Substitutions in a minibinder against the Spo0A response regulatory domain

The target is the response regulatory domain of stage 0 sporulation protein A (Spo0A), which controls entry into sporulation in Bacillus subtilis.

Target sequence: KVCVADDNRELVSLLSEYIEGQEDMEVIGVAYNGQECLSLFKEKDPDVLVLDIIMPHLDGLAVLERLRESDLKKQPNVIMLTAFGQEDVTKKAVDLGASYFILKPFDMENLVGHIRQVS

Starting binder, 92 residues in three helices: HRSRREKLEEFIRAWEEFARAFERDFRELRRREEEEMRRRGLSEEEIRRRIRELYNDFFKRQQRMVEERMKRLGANFSSEEMIEEFFELQRQ

The site includes target loop residues F84 and P105 and the strand carrying F101 and L103. Target helices contribute E87, T90 and K91 in one area and E10, L14, E17 and Y18 in another. All structures are predictions, and each outcome comes from comparing computed interface scores, with nothing measured. Each variant is made from the baseline, the best design so far. Residues below belong to the binder unless marked as the target's.

The variant with W15M, F26V and R30W scores far below the baseline. In the starting design, W15 on helix 1 lies against target F84, L103 and P105, while F26 and R30 only graze the area around target L14. The variant cannot be placed reliably, so its contacts are unknown. Losing the broad tryptophan ring is a plausible cause, but the three substitutions cannot be separated.

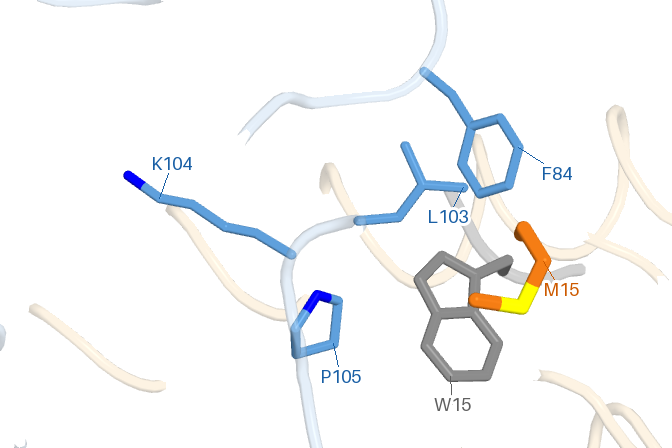
W15M is shown with the old side chain in gray, the new one in orange, and target F84, L103, K104 and P105 in blue. Dashes in these pictures mark polar contacts in a single prediction; the description keeps to bonds found in a majority of the models.

I12R scores about level with the baseline and is not kept. Arginine preserves the isoleucine's contact with target F84 and adds a salt bridge to target E87. An ion pair must compete with water, which may explain why this one brings no clear gain.

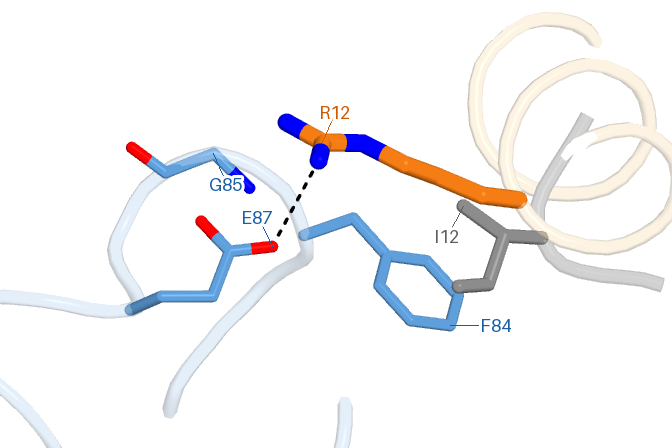
I12R is shown beside target F84, G85 and E87.

With Q90L, the design scores above the baseline. The glutamine on helix 3 rests against target E87, and leucine reaches target T90 as well, although F87 loses its own contact with that threonine. A nonpolar side chain probably suits the threonine's methyl group and the glutamate's carbon stem better than an amide does. Q90L is carried forward.

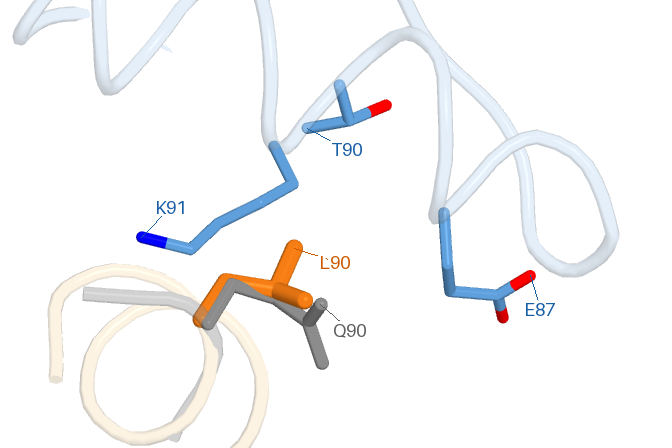
Q90L is shown with target E87, T90 and K91.

Together, R5E, R52I and F86Y score slightly above the baseline. Y86 retains the ring's contacts with target F84 and E87 and adds a hydrogen bond to the glutamate. On helix 2, I52 stays against target E17 and Y18 but gives up the arginine's salt bridge to the former. Position 5 has no consistent contact before or after, and L90 now reaches target K91. The hydrogen bond may help, though its effect is not isolated. All three substitutions are kept.

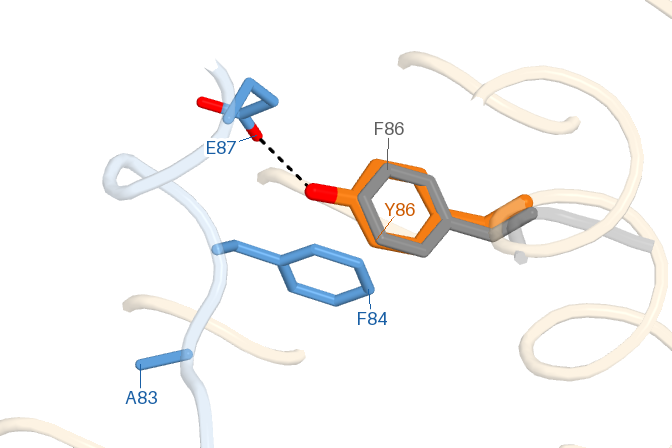
F86Y is shown near target A83, F84 and E87.

Combining F11E, I52Y and I83Y puts the score far below the baseline. F11 had touched target F84, I52 target E17 and Y18, and I83 target L103; the variant has no dependable predicted placement. A charge beside a phenyl ring could be costly, as could bulky tyrosines in spaces that held isoleucine.

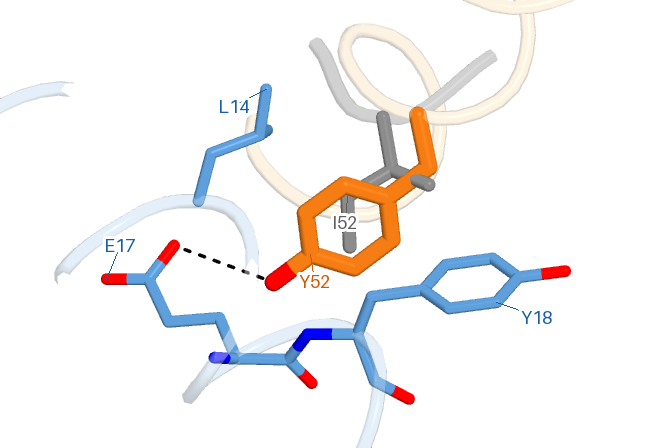
I52Y is shown with target L14, E17 and Y18.

E16L with F87W scores below the baseline. Each keeps its old partners: target F84 for position 16, and target T82, F101 and L103 for position 87. Elsewhere, packing shifts and hydrogen bonds disappear between E23 and target N8 and between R91 and the backbone of target S99. The larger ring may nudge the binder out of position, but E16L could also contribute.

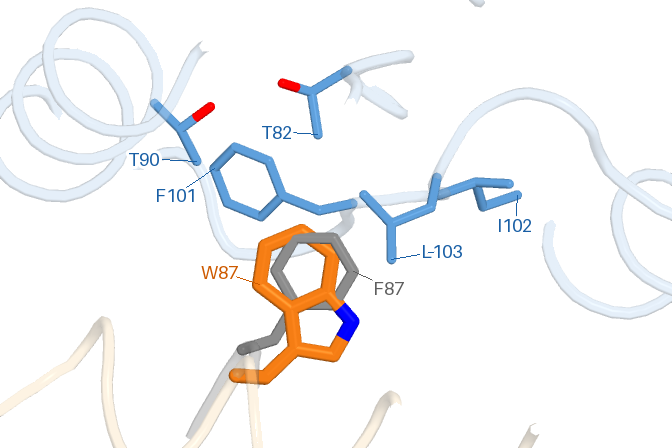
F87W is shown among target T82, T90, F101, I102 and L103.

R48N leaves the score essentially unchanged and is not adopted. Asparagine still touches target E17 but lacks the arginine's salt bridge. Meanwhile R30 gains contacts with target E10 and L14, and L90 loses those with target E87 and K91. Either the bridge matters little or these shifts offset its loss.

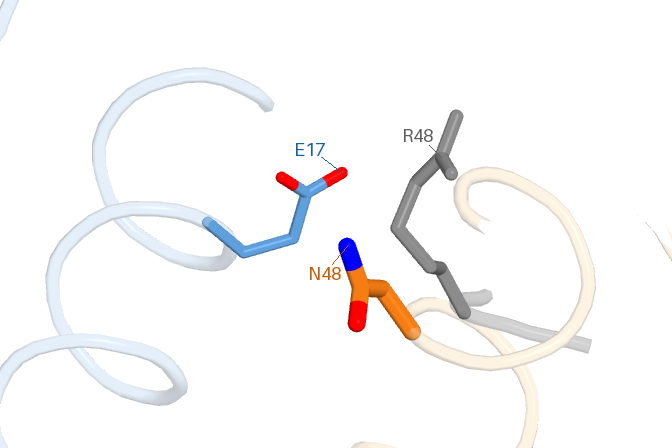
R48N is shown next to target E17.

The variant carrying W15Y, A19G and Y86W scores below the baseline. Y15 hydrogen bonds to the backbone of target P105, and W86 reaches target L103 but loses the hydrogen bond to target E87. G19 keeps little of the alanine's contact with the proline, and F11 comes away from target F84. The lost contacts may outweigh the new ones, and glycine also tends to destabilize helices.

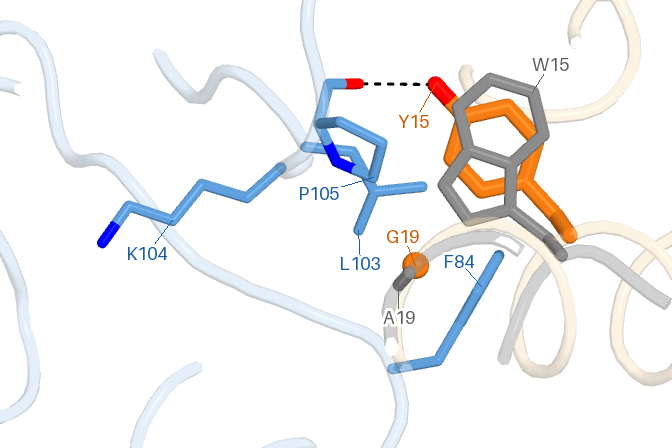
W15Y and A19G are shown with target F84, L103, K104 and P105.

When W15Y comes with F59Y and Y86F, the score is about even with the baseline, which stays in place. Y15 again bonds to the backbone of target P105, while F86 lacks the hydroxyl that bonded to target E87. Y59 covers target P105, F106 and D107 as phenylalanine did. These aromatic exchanges appear tolerable as a set, perhaps because gains and losses cancel.

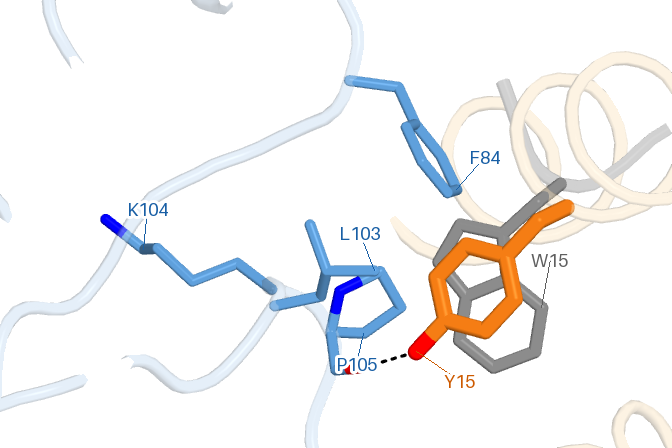
W15Y is shown beside target F84, L103, K104 and P105.

F18M and L90Y bring the score slightly below the baseline. On helix 1, methionine meets target P105 as phenylalanine did, and Y90 keeps the leucine's partners, target E87, T90 and K91. R27 gains contact with target E10, while R91 loses its bond to the backbone of target S99. Tyrosine may be a little bulky here, but the contacts give no clear explanation.

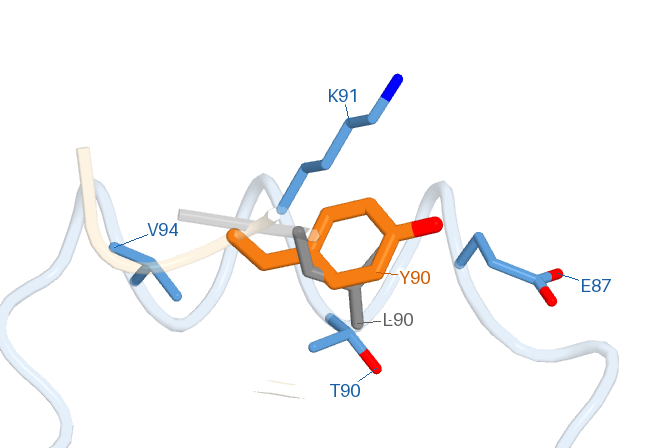
L90Y is shown with target E87, T90, K91 and V94.

Pairing W15Y with I52M gives a score below the baseline. Methionine keeps target Y18 but trades target E17 for L14. Y15 makes its backbone hydrogen bond, and F11 loses target F84, as in both earlier variants with this tyrosine. None of the three improves on the baseline, which suggests that the bond offers no clear advantage over tryptophan's larger ring, although each also carries other substitutions.

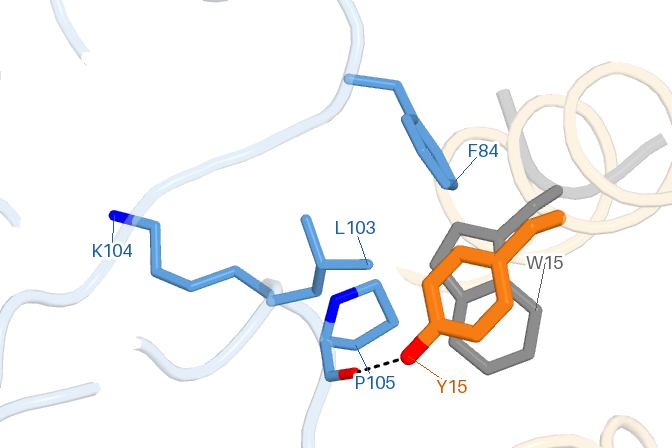
W15Y is shown near target F84, L103, K104 and P105.

The combination of F18M, E23D and I51V scores slightly above the baseline. M18 stays against target P105, the shorter D23 preserves the glutamate's hydrogen bond to target N8, and V51 on helix 2 only brushes target L14, as isoleucine did. These unchanged contacts do not account for the gain. All three substitutions are carried forward.

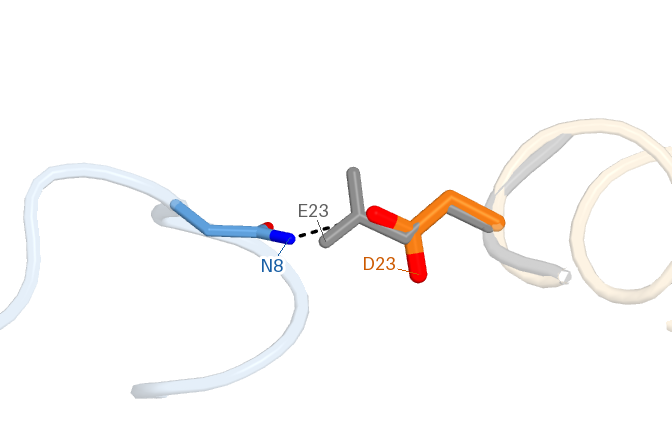
E23D is shown next to target N8.

With E16K, the score stays about level and the baseline is retained. Lysine lies against target F84 as glutamate did, so the sign of the charge seems to matter little here. Elsewhere, N56 gains a hydrogen bond to the backbone of target M108, and R91 loses its bond to target S99.

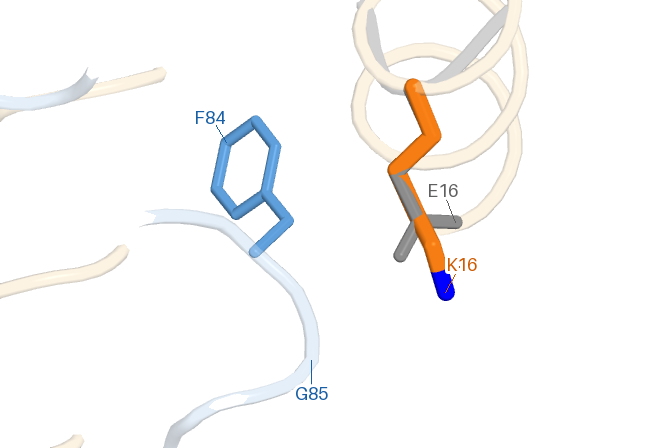
E16K is shown beside target F84 and G85.

E16T and K71R together score slightly above the baseline, and both are kept. Threonine only grazes target F84, which glutamate contacted more fully, and position 71 on helix 2 has no consistent target contact with either side chain. A smaller, uncharged neighbor may suit the phenyl ring, but neither substitution can be credited alone.

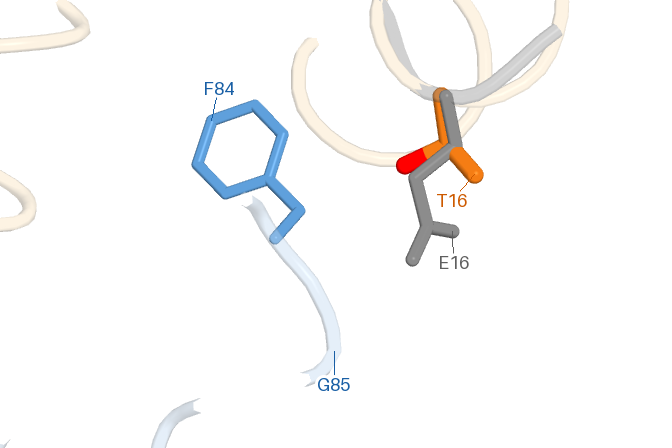
E16T is shown with target F84 and G85.

This last variant is the best design overall, carrying R5E, E16T, F18M, E23D, I51V, R52I, K71R, F86Y and Q90L. It scores far above the starting design, and its interface is predicted with moderate confidence.

Final binder: HRSREEKLEEFIRAWTEMARAFDRDFRELRRREEEEMRRRGLSEEEIRRRVIELYNDFFKRQQRMVEERMRRLGANFSSEEMIEEYFELLRQ

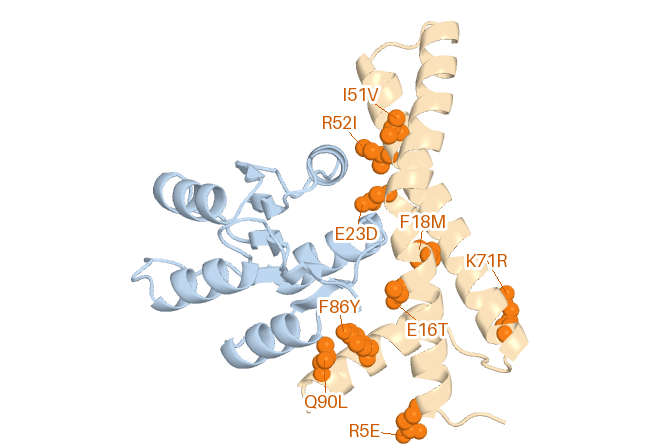
The final complex is shown with the target in pale blue, the binder in pale orange, and side chains that differ from the start as orange spheres.

The predictions favor a largely nonpolar face over target F84, L103 and P105, built from aromatic rings at positions 11, 15, 22, 59 and 87, with I12, M18 and I83 alongside. Leucine at 90 is the only substitution that improves the score on its own. Tyrosine at 86 offers both a ring for target F84 and a hydroxyl for target E87, and isoleucine at 52 fits against target E17 and Y18. Around this face, the best model has D23 bonding to target N8, and basic R27, R48 and K60 pairing with target E10, E17 and D107, though adding or removing a single salt bridge need not change the score.

The predictions disfavor variants that shrink W15 to methionine, put a charge at 11 or glycine at 19, or place bulkier rings at 52, 83, 86, 87 or, more mildly, 90. Each of these cautions comes from combined substitutions, so the cost at any one position remains an inference.